The starting design is an antibody Fv set against bacterial large ribosomal subunit protein bL17, mostly across the target's strands.

Target sequence: MIKNTGHRKLGKTGSHRRAMLNNMATSIILHEQVETTVAKAKEVRRVVDNLVTLAKNGQNLQVKDTLKDKVAYKKLFEVLASRYEKRPGGFTRIYRAGKRPGDNAEVAIIKLVD

Starting design: VH: QVQLQESGPGLVKPSETLSLTCTVSGGSISDDKYDWGWIRQPPGKGLEWIGSIDGDGTTFYNPSLKSRVTISVDTSKNQFSLKMNSMTAADTAVYYCARERPVVISIPKITISAWPIYWGQGTLVTVSS VL: QSALTQPPSVSGAPGQRVAISCTGSSANIEAGPLIHWYQQLPRTAPKLLIYGSGKRPSGVPDRFSGSQSGTSASLVITGLQPEDEADYFCQSYHNKRDVHVFGTGTKVTVL

Predicted starting complex, target first:
Amino acid sequence: MIKNTGHRKLGKTGSHRRAMLNNMATSIILHEQVETTVAKAKEVRRVVDNLVTLAKNGQNLQVKDTLKDKVAYKKLFEVLASRYEKRPGGFTRIYRAGKRPGDNAEVAIIKLVD
Amino acid sequence: QVQLQESGPGLVKPSETLSLTCTVSGGSISDDKYDWGWIRQPPGKGLEWIGSIDGDGTTFYNPSLKSRVTISVDTSKNQFSLKMNSMTAADTAVYYCARERPVVISIPKITISAWPIYWGQGTLVTVSS
Amino acid sequence: QSALTQPPSVSGAPGQRVAISCTGSSANIEAGPLIHWYQQLPRTAPKLLIYGSGKRPSGVPDRFSGSQSGTSASLVITGLQPEDEADYFCQSYHNKRDVHVFGTGTKVTVL
């Protein structure tokens, strides 16, 4: 069974979904909040929480596997790792925003915690 | 109808840790529409928010208390808990648990409103030698 | 942290109108646009009275009304009754800091 992500390349639906989630994680790091669906917010929360944990532990190579954007990478290590030094986990919040006109799925806002 | 009930000791010695539990009935603590909060009220004084937790375990705290507060959730017991270290006489208060409703009220400048909807009955905690 | 400012007390005779203000300080300008109100009867927990600036939960009499302009809000009680004698608190959510901010509280006395 092929799972569509709405942006398709011949072959692998899973790699398209991973790329979408990585791009969304990048946006969350850069802008500190993103509008998406509830389902995608829950998935990308895991990606972001893992990236922050890796950065706090100084694991640069593993972060580069996921986070290609140079500005986001720098912010993760230089700003966010310090901000969350004493927080053991749970670096994002998800807020429900209801259904908007034209959307079939419930909209969510995912934010970095302060 | 959701109900919240605080439990824990009413007396804590100075420098010791307060530990309170809120038991939720008539609803699920995992419901991702709600946050779960702790609020306190010193005798004869106003309300002070301590902190909150969502159903996925993400916490946020009052900055003035953050260094000594831990909130946790136990989904198997439908409970959330407060631990507050280094208690002093100034921490004597009625402690309430609450169910909170966060909603997005504005887009594209994302604006959130959040408020306690239902409160527990409260439990008095006295910090005394 | 900063609180929302309320008068410490207001009073009125039965049947009269009283109003309670709730005003944000400069630190609370970023709190969020909506003010909520709670009634706390003596020796009881607070109870949601008005939410979303002016909405009443089921069971709250229509003599309670709320309004808001910017960071200033007002709770009005018309037809004041003896059971309205209580403490009243406003509350807002500070978006930048993700914190709840409560008002200083107002005691309503029914004469």

Every structure and outcome here is computed, not measured. Numbering runs sequentially along each chain; binder residues are marked heavy or light, and all others are the target's.

Acidic side chains meet a basic surface: heavy D32 pairs with K42 and R96, heavy D35 with R93, heavy D54 and heavy D56 with R45, and light D98 with K111. Heavy CDR3 lays nonpolar side chains over Y95, A97 and I109.

## Trial 1

Would swapping heavy T to Q at position 59, S to Y at 106 and S to Q at 113 make binding worse or better?

Prediction: Far better. This becomes the working design.

Heavy Y106 brushes E35, A97 and V107, where serine had no lasting contact. Heavy Q59 keeps the backbone hydrogen bond to R87, and heavy 113 stays unengaged. Elsewhere, heavy D54 lets go of R45. The tyrosine's reach may help, but no swap can take sole credit.

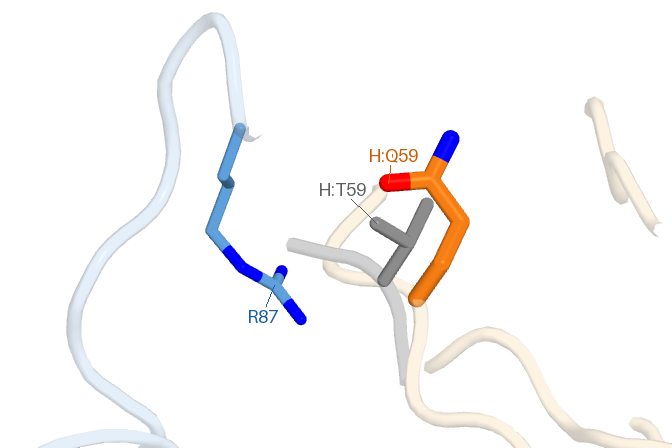
Heavy T to Q at position 59 beside R87, with the old side chain gray, the new one orange and target residues blue. Dashes in these pictures mark polar contacts in a single prediction; the discussion ignores those that don't recur across predictions.

## Trial 2

Tighter or looser binding after heavy D to N at position 32, D to T at 35 and F to I at 60?

Prediction: Neither, really. The working design stands.

Neutralising the aspartates removes their salt bridges to R96 and R93, though heavy N32 still rests against R96 and heavy I60 against R93. A new hydrogen bond from heavy Y106 to E35 may partly compensate.

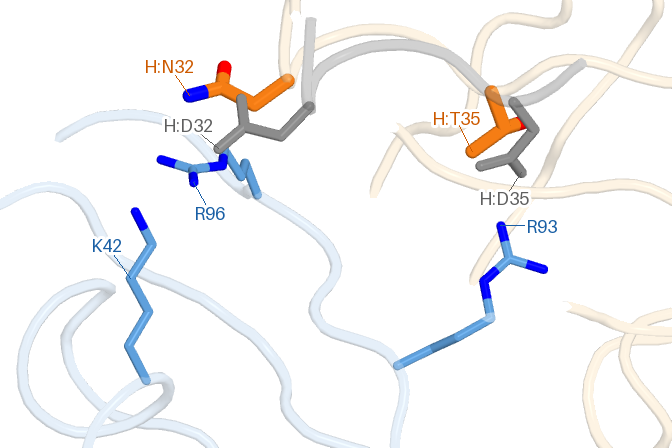
Heavy D to N at position 32 and D to T at 35, with K42, R93 and R96.

## Trial 3

Would you expect heavy D to N at position 54, T to A at 58 and F to Y at 60 to destabilise the complex?

Prediction: Yes, likely severely. The swaps are dropped.

In the working design, all these positions meet R93. Heavy N54 loses the salt bridge, and heavy A58 only grazes T92. Heavy Y60 adds a hydrogen bond to R93, apparently too little to replace the charge and packing lost around that arginine.

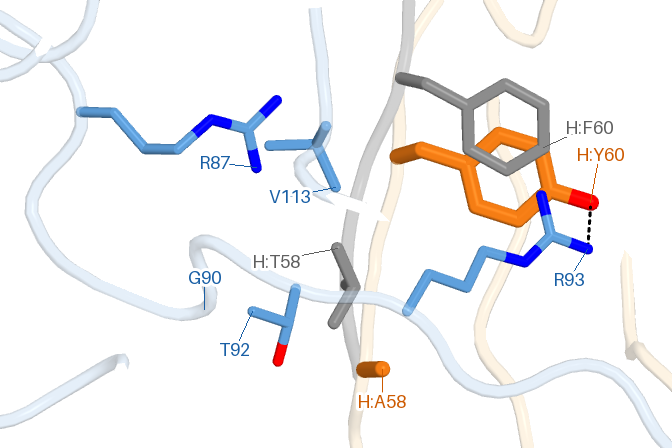
Heavy T to A at position 58 and F to Y at 60, with G90, T92 and R93.

## Trial 4

With heavy T to I at position 58, would you call the result a stronger or weaker binder?

Prediction: Stronger. The swap is kept.

Threonine leans on R93; isoleucine holds that contact and also covers G90. Glycine leaves its backbone exposed, and a somewhat larger nonpolar side chain plausibly fills the space beside it.

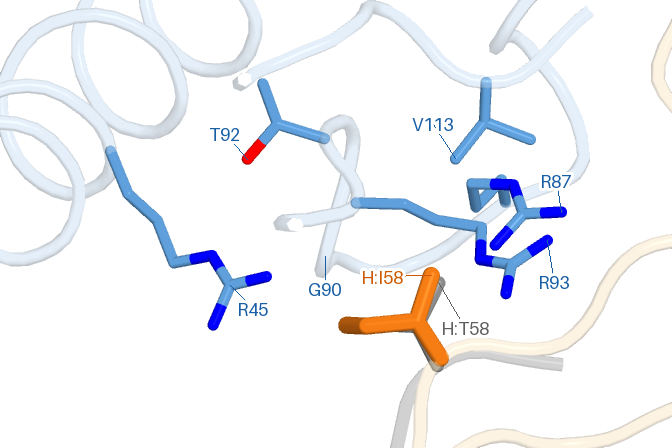
Heavy T to I at position 58, with G90, T92 and R93.

## Trial 5

Are heavy K to Y at position 33 and I to P at 110 tolerated without loss of affinity?

Prediction: Yes, and affinity is even expected to improve. Both carry forward.

The lysine has no steady partner, whereas heavy Y33 lies against R96 and hydrogen-bonds to E106. A neutral ring probably suits the neighbouring arginine better than another positive charge. Heavy P110 keeps I109 but gives up E35, which heavy Y106 now presses against and hydrogen-bonds to. Either swap could be responsible.

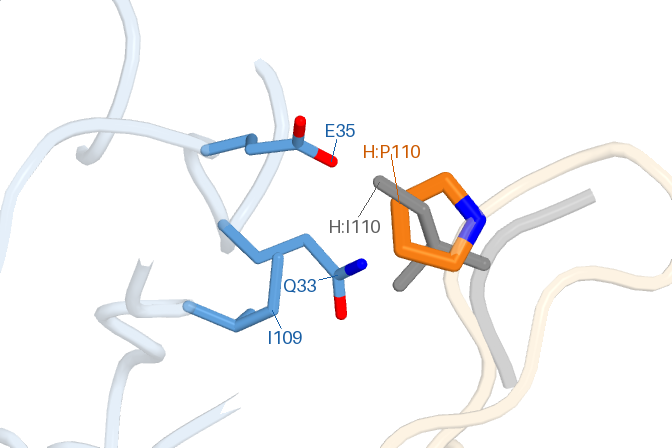
Heavy I to P at position 110, with Q33, E35 and I109.

## Trial 6

Suppose someone swaps heavy Q to T at position 59 and A to I at 114. Is that an upgrade for binding?

Prediction: No, a downgrade. Neither is kept.

Heavy T59 retains the backbone bond to R87. Heavy I114 skims R93 and Y95, where alanine has no regular contact, and light D98 loses its hydrogen bond to Y95. The added bulk may disturb that region, but the cause is uncertain.

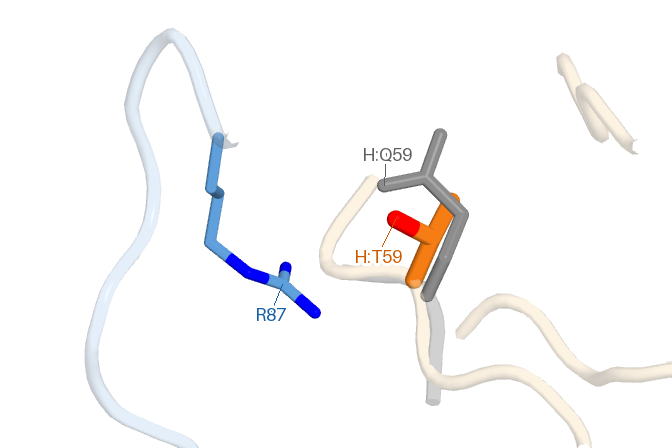
Heavy Q to T at position 59, beside R87.

## Trial 7

Would heavy F to L at position 60, with light N to S at 95 and K to R at 96, make binding worse or better?

Prediction: Better. All three join the working design.

Heavy L60 still sits against R93, while heavy D54 closes in on that arginine and heavy I58 gains a backbone hydrogen bond to it. Perhaps the smaller leucine lets the loop settle. Light S95 preserves its backbone bond to K111, and light R96 adds its own where lysine only brushes past. Either region may supply the gain.

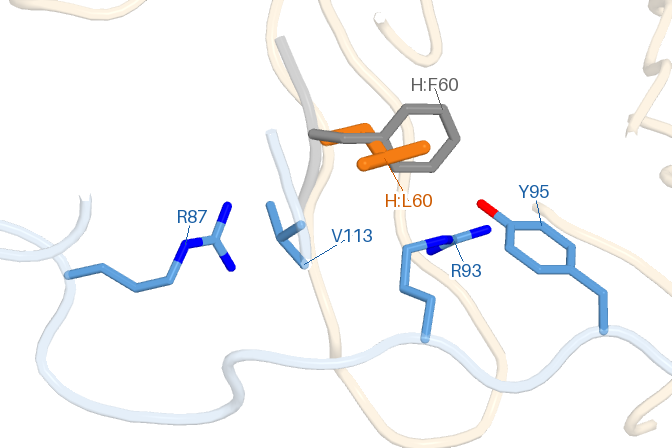
Heavy F to L at position 60, with R87, R93, Y95 and V113.

## Trial 8

Tighter or looser binding after heavy Q to T at position 59, heavy K to G at 109 and light Y to F at 93?

Prediction: Much the same. Nothing is carried forward.

The R87 bond persists, and heavy 109 is unengaged either way. Light 93 only grazes Y95 with or without its hydroxyl, which therefore seems dispensable here. Heavy D32 gains a salt bridge to K42 and heavy V104 a backbone bond to R96, without evident net benefit.

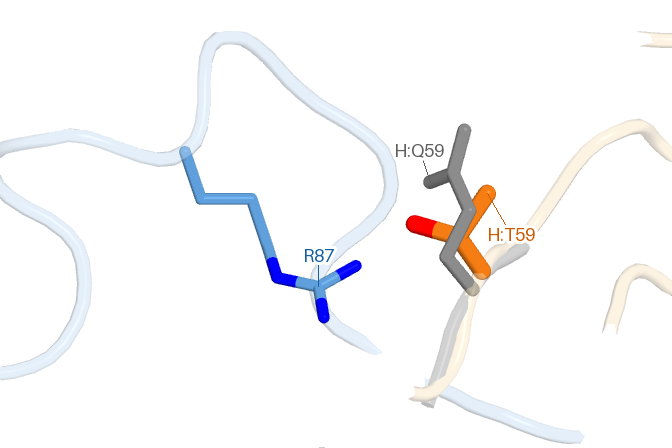
Heavy Q to T at position 59, with R87.

## Trial 9

On the present working design, would you expect heavy Q to T at position 59 and A to I at 114 to destabilise the complex?

Prediction: No, stability likely stays about the same. The pair is not adopted.

Heavy T59 again holds R87, heavy I114 skims R93 and Y95, and light D98 loses its Y95 bond. Light R96 also loses its K111 bond. This time, however, heavy I112 reaches I109 and light D98 bonds to the backbone of D114, possibly offsetting the losses. The same swaps can fare differently in a different background.

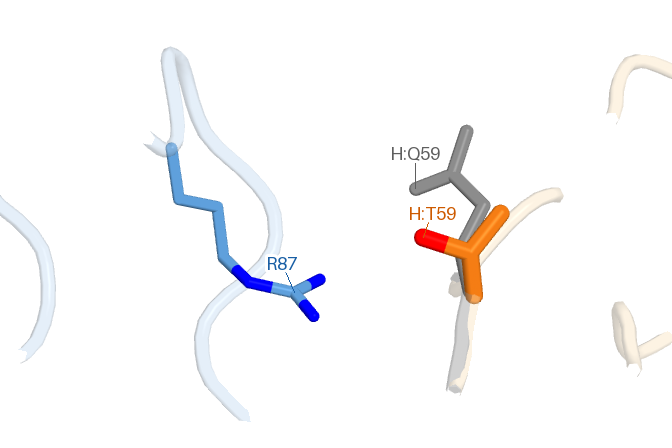
R87 alongside heavy Q to T at position 59.

## Trial 10

Does light G to N at position 54 give a stronger or weaker binder?

Prediction: Neither; comparable to before. Glycine stays.

This light CDR2 position has no lasting target contact with either residue, so the added amide presumably finds nothing to hold.

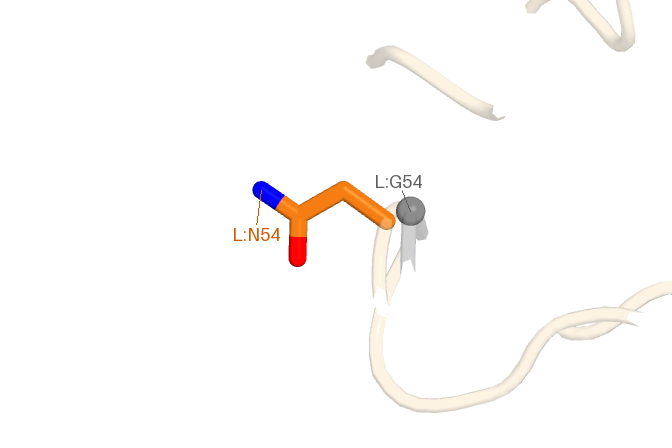
Light G to N at position 54, with no target residue near enough to draw.

## Trial 11

Is heavy Q to T at position 59, alone, tolerated without loss of affinity?

Prediction: Yes, with modelled affinity about unchanged. Glutamine stays.

The bond to R87 comes from the binder's backbone, which either residue supplies. This suggests that the accompanying swaps drive the outcomes of trials 1 and 6.

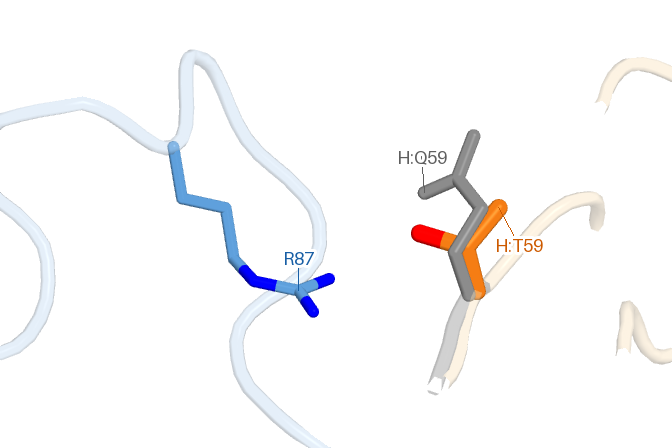
Heavy Q to T at position 59, next to R87.

## Trial 12

Suppose we swap heavy Q to T at position 59, P to I at 102 and I to G at 107. An upgrade for binding?

Prediction: No, a downgrade. The swaps are discarded.

Heavy T59 adds a hydrogen bond to R87, and heavy I102 meets Y95 as proline does. Heavy 107 is unengaged before and after, yet its neighbour, heavy Y106, loses the E35 bond and leans onto A97. Heavy Y33 also eases away from E106. Glycine's flexibility may unsettle the loop, though that swap is not isolated.

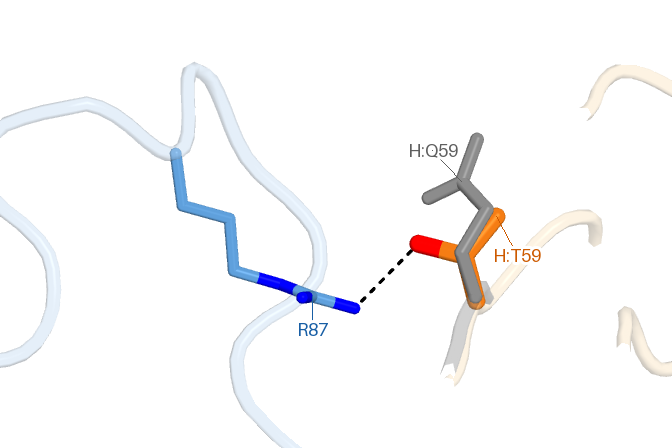
Heavy Q to T at position 59, shown with R87.

## Trial 13

Would heavy L to P at position 60, with light R to Y at 96 and R to H at 97, make binding worse or better?

Prediction: Far worse. The working design stands.

Light Y96 keeps the backbone bond to K111, and light H97 turns a glancing contact with D114 into a hydrogen bond. Heavy P60 still touches R93, but heavy I58 loses its backbone bond there. Proline restricts the backbone and may distort this stretch, although the light swaps could share the blame.

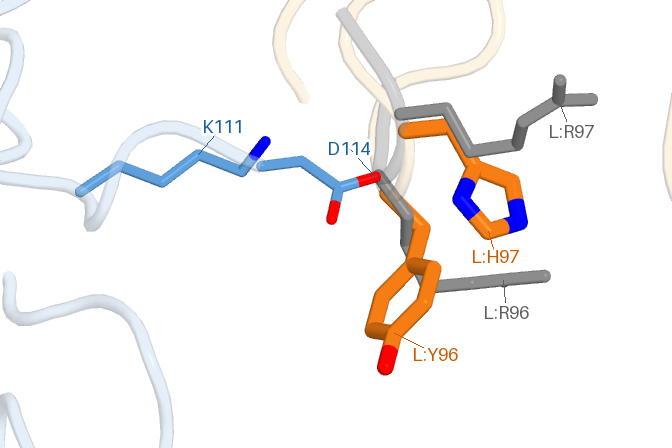
Light R to Y at position 96 and R to H at 97, with K111 and D114.

## Trial 14

Would you expect heavy D to S at position 32, heavy I to Y at 58 and light R to D at 97 to destabilise the complex?

Prediction: Yes, likely by a large margin. None is kept.

Heavy S32 touches R96 but loses the salt bridge. Heavy Y58 keeps G90 while leaving R93 for R45, perhaps being too bulky for isoleucine's place. Light D97 puts a negative charge near the acidic D114, and light R96 loses its K111 bond. Each could contribute.

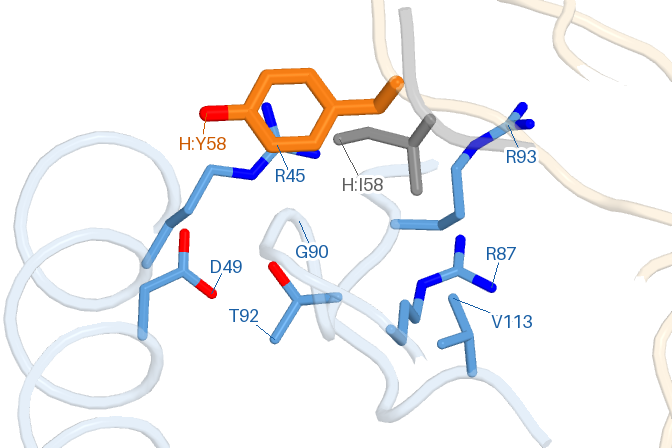
Heavy I to Y at position 58, with R45, G90 and R93.

## Trial 15

With only heavy P to I at position 102, is the binder stronger or weaker?

Prediction: Neither; it is comparable. Proline stays.

Both nonpolar side chains rest on Y95. Light D98 draws closer to K111 while heavy Y33 loosens against E106. This tolerance points toward heavy G107, alone or in combination, as the trouble in trial 12.

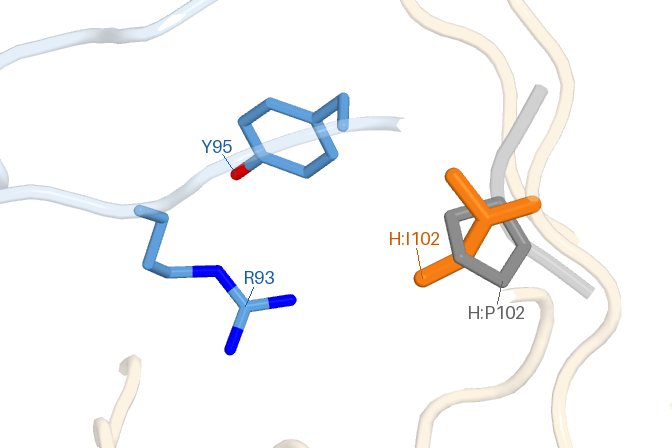
Heavy P to I at position 102, with R93 and Y95.

## What the target wants

The best design carries the swaps of trials 1, 4, 5 and 7, and is predicted to bind far better than the start, with a confidently modelled interface.

Final design: VH: QVQLQESGPGLVKPSETLSLTCTVSGGSISDDYYDWGWIRQPPGKGLEWIGSIDGDGIQLYNPSLKSRVTISVDTSKNQFSLKMNSMTAADTAVYYCARERPVVIYIPKPTIQAWPIYWGQGTLVTVSS VL: QSALTQPPSVSGAPGQRVAISCTGSSANIEAGPLIHWYQQLPRTAPKLLIYGSGKRPSGVPDRFSGSQSGTSASLVITGLQPEDEADYFCQSYHSRRDVHVFGTGTKVTVL

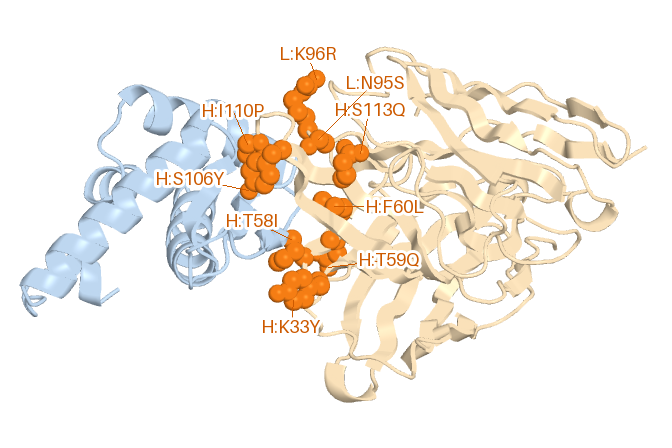
The whole final complex, with the target pale blue, the binder pale orange and side chains that differ from the start as orange spheres.

The predictions favor surrounding R93 with acids at heavy 35 and 54 and medium-sized nonpolar side chains at heavy 58 and 60. Heavy I58, spanning G90 and R93, is the only gain traced to a single swap. Heavy D32, heavy D56 and light D98 meet R96, R45 and K111, though not every salt bridge seems essential.

The favored design also covers the Y95, A97 and I109 patch with nonpolar residues at heavy 102, 104, 110 and 112, and offers tyrosines at heavy 33 and 106 to E106 and E35. Heavy 59, light 95 and light 96 bond through their backbones, so side-chain identity may matter less there.

The cautions come from combined swaps and remain inferences: avoid stripping charge and packing from R93 together, very small or bulky residues at heavy 58, proline at heavy 60, glycine at heavy 107, and an acid facing D114.